# Fitting a minibinder to the strand edge of a thioesterase-like protein

An exposed β-strand poses a double chemical problem. Its backbone offers hydrogen bonds that a partner can satisfy only in the proper register, while the side chains around it mix nonpolar surface with charges that are costly to remove from water. The target here, a bacterial fluoroacetyl-CoA-specific thioesterase-like domain-containing protein, presents such a site to an 85-residue minibinder.

Target sequence: MELTDVKVGLQNVVTEEVTQEKTARAMGSGSLPVYATPAMTCLMEKAATETLESLVPEGWTTVGISLHVAHKAATPVGMKVRAEAEVTAVEGRKVTFTVRAFDDAEEIGVGTHERFAVQKEKFLSKAQAKH

Starting binder sequence: GEEEEEEALKELKKIMARKFEKRPPGSLFMLSYEFRRKEEGGVEEETFKFTHYLTPELKEALEKAKSFEEAKAAMRKAEEEYKRQ

Predicted complex (target, then binder):
Amino acid sequence: MELTDVKVGLQNVVTEEVTQEKTARAMGSGSLPVYATPAMTCLMEKAATETLESLVPEGWTTVGISLHVAHKAATPVGMKVRAEAEVTAVEGRKVTFTVRAFDDAEEIGVGTHERFAVQKEKFLSKAQAKH
Amino acid sequence: GEEEEEEALKELKKIMARKFEKRPPGSLFMLSYEFRRKEEGGVEEETFKFTHYLTPELKEALEKAKSFEEAKAAMRKAEEEYKRQ
Repeated sequence: MELTDVKVGLQNVVTEEVTQEKTARAMGSGSLPVYATPAMTCLMEKAATETLESLVPEGWTTVGISLHVAHKAATPVGMKVRAEAEVTAVEGRKVTFTVRAFDDAEEIGVGTHERFAVQKEKFLSKAQAKH
Repeated sequence: GEEEEEEALKELKKIMARKFEKRPPGSLFMLSYEFRRKEEGGVEEETFKFTHYLTPELKEALEKAKSFEEAKAAMRKAEEEYKRQ
């Protein structure tokens, strides 16, 4: 399987609003009612996943294998945020991204992310076989 | 309501203007835009997904858009042109 339609420079942007349920307090990752680091990283991964999903063959998907981010600024409830994922390398079945997040005022996060193309049923079956 | 749509228009224009500034003309761009509307009994969420080239025609249409609906129509028209190629 070749990822021939996945090109360096391909970018996707996803948006969301910071709701109470996406705060560190609500998610249990901190005590303050500000946008949670895990919520931001989830949005970044969503941006990357969606970049690739229409470009892999039927029966295939990608899975995340690494995610390294810095959360640089706080965002309050009610504010809009976005995540941007950009392909920086393609190596066989592995795709590398730069990921960034912004609120309306500034860049709030930056990092790198790697995804690997897998066959859905084979991958899931291997995971389920552990028990 | 009308206030949420005005905010969405401003936000969409900011996102797109940055991309037109930073990327080569004709670059492929994907956007998944979440719109939230407060309604009686809760919040409604709607996601608009677009794939299109960043063309001067799209830039002009978005700059001229006076409503969120006009901006969405411009994005959908650009997406349909992308799909025909």

All structures and outcomes here come from computed predictions of the interface, and none from measurement.

In the starting model, the binder's first strand pairs with the target's backbone at V13 and T15, while its first helix lies against target residues K80, R82, E84 and F102. Each mutant is made from, and compared with, the best design so far, called the baseline.

## The paired strand and the helix beside it

S32I alters the middle of the binder's first strand, where serine rests against target V14 and forms backbone hydrogen bonds with target V13 and T15. The substitution is predicted to diminish binding sharply, and the baseline stands. The mutant cannot be placed reliably on the target, so its contacts are unknown. A bulky, β-branched side chain may not fit where the backbones must approach closely.

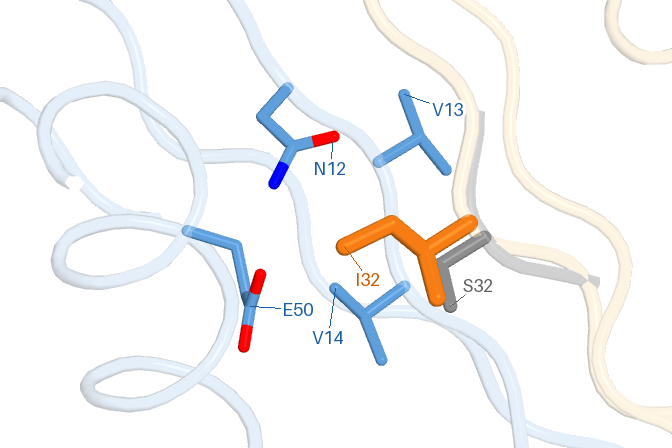
Binder substitution S32I near target N12, V13, V14 and E50, with the old side chain in gray, the new one in orange and target residues in blue. Throughout, dashed lines are the polar contacts of just the one model drawn; the text counts only contacts that most of the models share.

In the binder's first helix, K19A removes a lysine that touches and hydrogen-bonds to target Q11 and forms a salt bridge with target E84. This mutant is expected to be a stronger binder and becomes the baseline. Alanine makes no persistent contact, but binder R18 now meets target E84, and binder R23 meets target Q11. The long, charged lysine may have occupied space that its neighbors use to better effect.

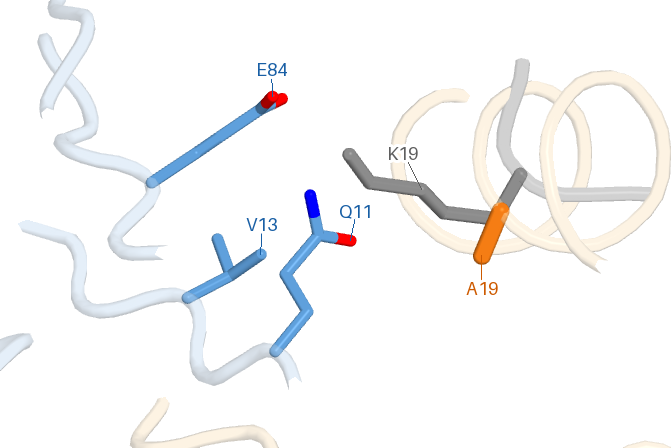
Binder substitution K19A, shown with target Q11, V13 and E84.

Y33L replaces a tyrosine of the paired strand that lies against target T15. Predicted binding is greatly diminished, and tyrosine stays. No dependable arrangement of the complex emerges. Leucine may cover the threonine less well than a flat ring does, and it has a lower propensity for β-structure.

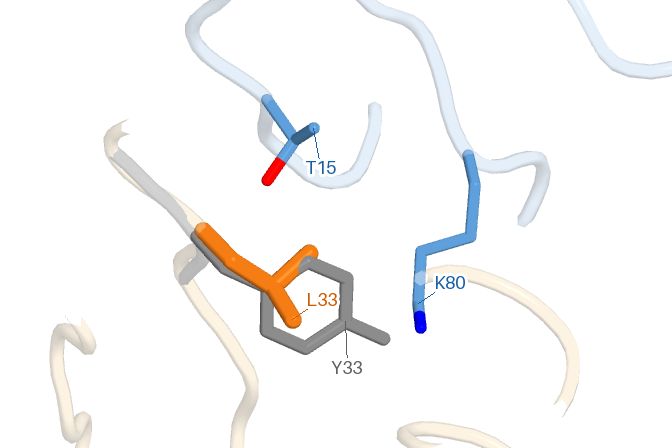
Binder substitution Y33L beside target T15 and K80.

L12I changes a residue of the first helix that has no sustained contact with the target. It is predicted to boost binding and joins K19A in the baseline. Isoleucine makes no sustained contact either, so the interface does not explain the gain; altered packing within the binder is one possibility.

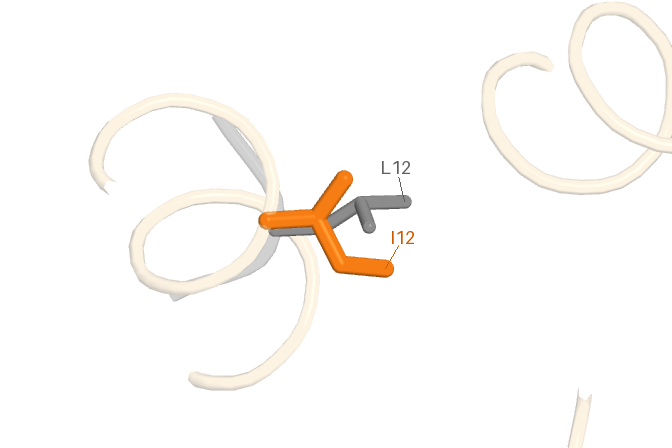
Binder substitution L12I, with no target residue near enough to be drawn.

## The ends of the strand and the connecting loop

L28F/E34M alters two parts of the paired strand. Binder L28 touches target L10, while binder E34 lies against target E16 and hydrogen-bonds to target T15 and the backbone of target E17. The double mutant is expected to be a much weaker binder and is set aside. F28 still meets target L10. M34 keeps the backbone bond to target T15 and touches target E16 and E17, but the hydrogen bond to E17 is gone. That loss, the larger ring at position 28, or both could be responsible.

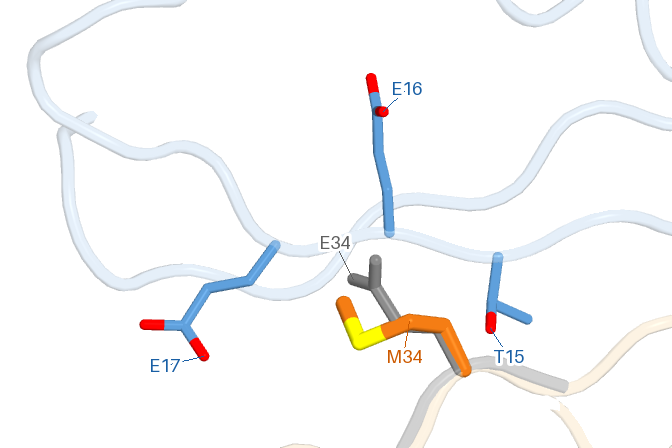
Binder substitution E34M alongside target T15, E16 and E17.

R23G/E79H combines substitutions in the binder's loop and third helix. R23 hydrogen-bonds to the backbone of target G9, touches target Q11 and pairs with target E86; binder E79 has no regular partner on the target. Together they are predicted to boost binding, and both are carried forward. G23 only grazes target Q11 and H79 makes no lasting contact, but binder K22 gains salt bridges to target E84 and E86. A more flexible loop may let this lysine reach the acidic patch, although the effects of the two substitutions cannot be separated.

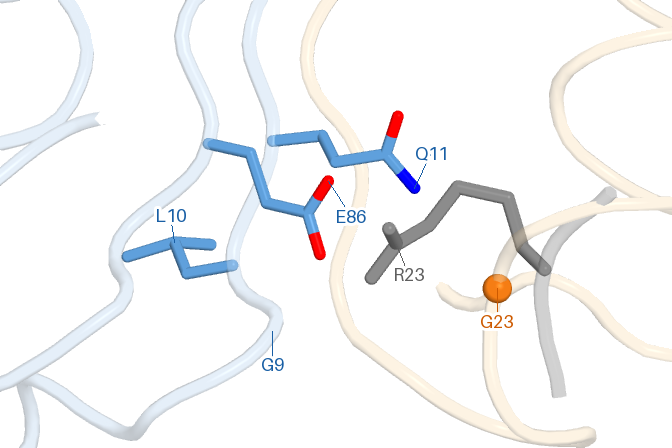
Binder substitution R23G near target G9, L10, Q11 and E86.

L28T puts a small polar residue in place of the leucine that contacts target L10. The expected result is a far weaker binder, so leucine is retained. The model offers no trustworthy placement for this mutant. Threonine probably supplies too little nonpolar surface for a contact that had joined two hydrocarbon side chains.

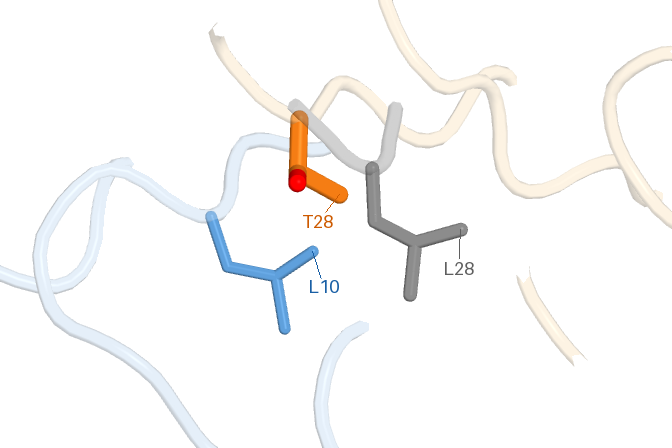
Binder substitution L28T next to target L10.

One position along, F29L replaces a ring that spans target Q11 and V13. This substitution is predicted to diminish binding substantially and is not kept. Leucine still reaches target Q11 but loses V13, which suggests that the breadth of phenylalanine matters in addition to its hydrophobicity.

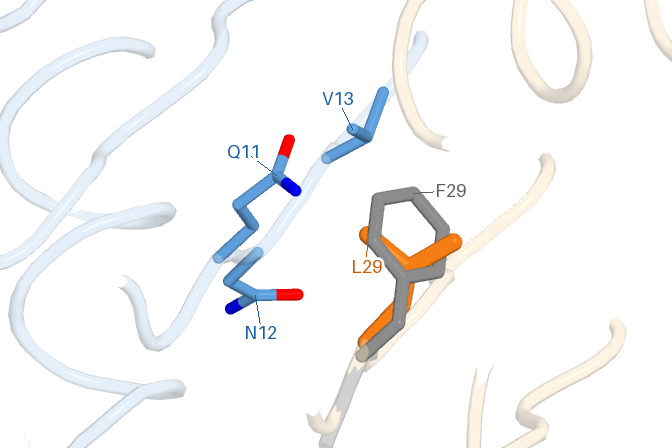
Binder substitution F29L with target Q11, N12 and V13.

## The charged helix and its neighbors on the strand

E6R reverses a charge early in the first helix, at a position with no stable target contact. Predicted binding is essentially unchanged, and the baseline keeps glutamate. Arginine also finds no partner, so the position probably lies too far from the target for its charge to matter much.

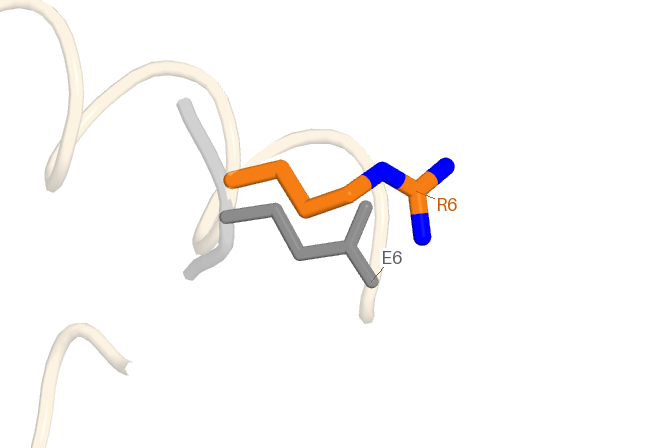
Binder substitution E6R, with no target residue within drawing range.

R18L/Y33H changes helix and strand together. Binder R18 lies against target E84 and F102 and forms a salt bridge with E84, despite the nearby positive charges of target R82 and R100. Binder Y33 covers target T15. The pair is predicted to diminish binding severely, and neither is adopted. H33 still touches target T15, but L18 only brushes target R82, and binder K22 loses its bridge to target E84. Leaving that glutamate without these positive partners is a plausible cost, though the smaller ring at position 33 may also contribute.

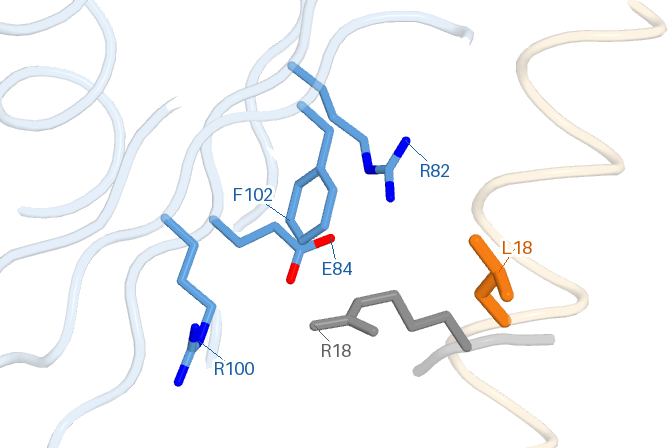
Binder substitution R18L among target R82, E84, R100 and F102.

In E6R/E11D, the charge reversal away from the interface accompanies a shortening of binder E11, which forms a salt bridge with target K80. The mutant is expected to bind about as well as the baseline, which remains in place. R6 again has no target partner. D11 preserves the bridge but sits near the like charge of target D104, and binder Y33 gains a hydrogen bond to target K80. These effects may roughly cancel.

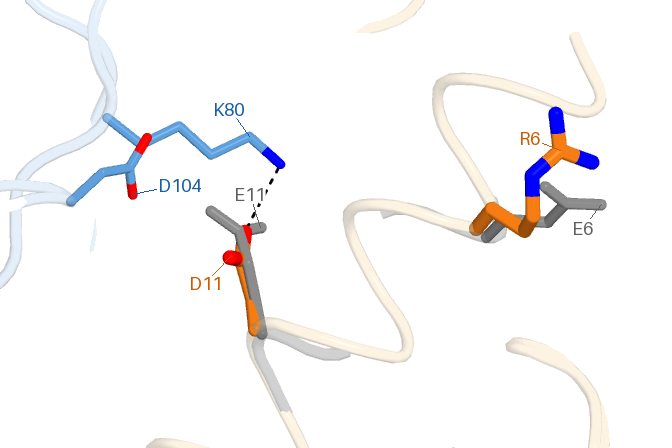
Binder substitutions E6R/E11D, shown with target K80 and D104.

R18Y/R36N removes two binder arginines: R18, which engages target E84 and F102, and R36, which lies along target E17 and forms a salt bridge with it. A much weaker binder is expected, so both arginines stay. Y18 touches target E84 without pairing with its charge, N36 scarcely reaches target E17, and binder I15 loses contact with target V13. The missing salt bridges are a likely cause, but the share of each substitution is unknown.

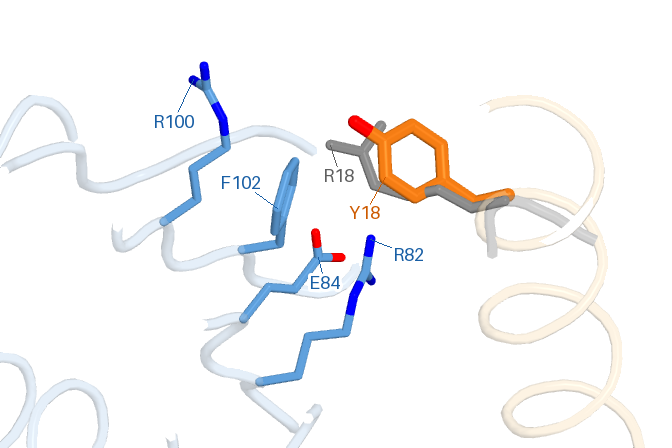
Binder substitution R18Y facing target R82, E84, R100 and F102.

## The rim of the interface

L28P introduces proline at the start of the paired strand, where leucine meets target L10. It is predicted to diminish binding, and the baseline is unchanged. Proline maintains the contact. Its nonpolar ring may explain why the penalty is milder than with threonine, while its short reach and constrained backbone may make it a poorer fit than leucine.

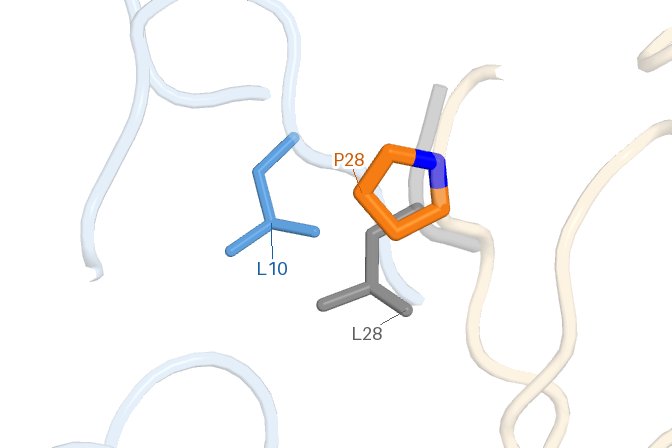
Binder substitution L28P beside target L10.

E11D/A19Q shortens the binder glutamate paired with target K80 and lengthens the alanine that now just skims target Q11. Binding is predicted to stay about level, and neither substitution is carried forward. D11 again holds the salt bridge near target D104, and binder Y33 again hydrogen-bonds to target K80. Q19 makes marginal contact with target V13, which binder F29 no longer touches. Gains and losses may balance, and the result cautions that losing the V13 contact may not by itself explain F29L.

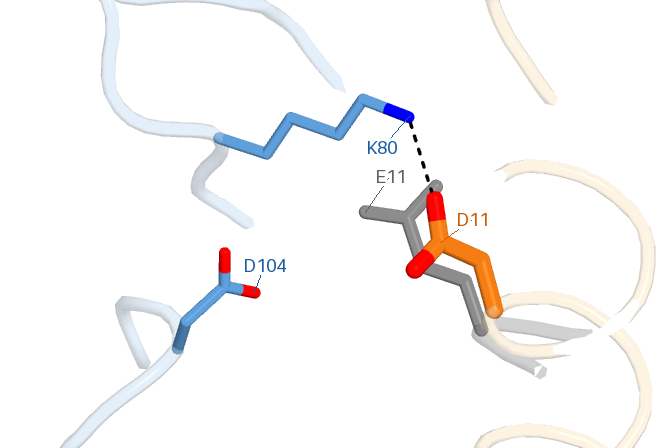
Binder substitution E11D near target K80 and D104.

L28Y places a large ring bearing a hydroxyl where leucine contacts target L10. This mutant is expected to be a far weaker binder and is discarded. Yet tyrosine keeps that contact, reaches target L55 and hydrogen-bonds to target S54, while binder M30 gains contact with target E50 and binder Y33 bonds to target K80. The added contacts do not explain the outcome. Accommodating the ring may strain the strand pairing, an idea also consistent with the mutant containing L28F.

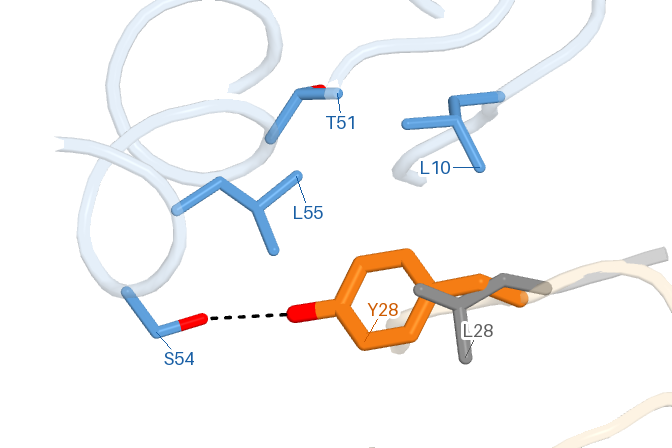
Binder substitution L28Y with target L10, T51, S54 and L55.

At the other end of the strand, R36H replaces the arginine that rests on target E17 and pairs with its charge. The substitution is predicted to diminish binding, so arginine remains. Histidine still touches the glutamate but forms no salt bridge. Because it is shorter and mostly uncharged at neutral pH, the result suggests a need for a long, positive side chain, in keeping with R18Y/R36N.

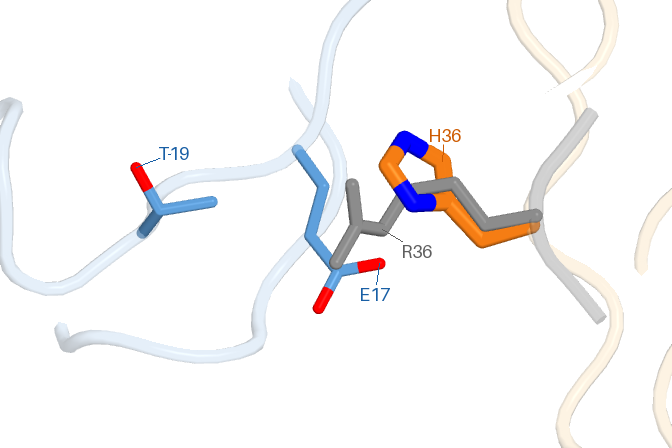
Binder substitution R36H near target E17 and T19.

## The interface as a whole

The best design carries L12I/K19A/R23G/E79H and is expected to be a much stronger binder than the starting protein.

Final binder sequence: GEEEEEEALKEIKKIMARAFEKGPPGSLFMLSYEFRRKEEGGVEEETFKFTHYLTPELKEALEKAKSFEEAKAAMRKAHEEYKRQ

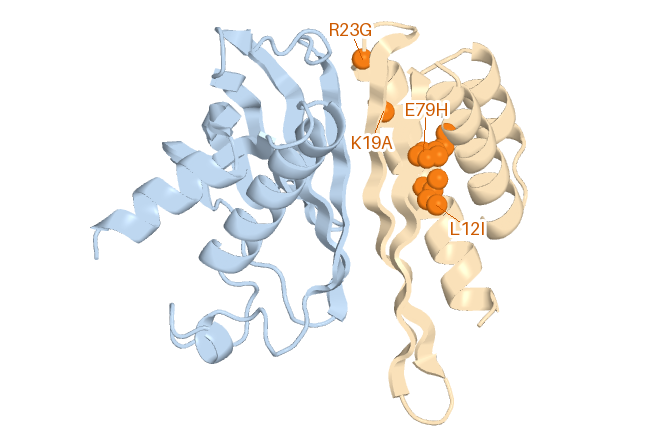
The final complex, with the target in pale blue, the binder in pale orange and side chains that differ from the start as orange spheres.

The predictions favor a binder strand whose backbone, at M30, S32 and E34, pairs with target Q11, V13 and T15. Along that strand they favor a medium-sized aliphatic residue at 28 against target L10, aromatic rings at 29 and 33, a small residue at 32 beside target V14, and arginine at 36 opposite target E17. Binder M30 also touches target T51 and L55, I15 touches target V13 and R82, and K49 pairs with target E50, but these three binder positions are untested.

On the binder's helix, the favored arrangement matches the target's charges. Either acidic residue at 11 can pair with target K80, while R18 and K22 serve the acidic patch of target E84 and E86, though neither is tested alone. Alanine is preferred to lysine at 19 and isoleucine to leucine at 12, and glycine at 23 is favored in company with H79. The changes to avoid, by these predictions, are branched bulk at 32, leucine in place of the rings at 29 and 33, a polar, aromatic or proline residue at 28, and removal of the positive charges that face the target's glutamates from positions 18 and 36.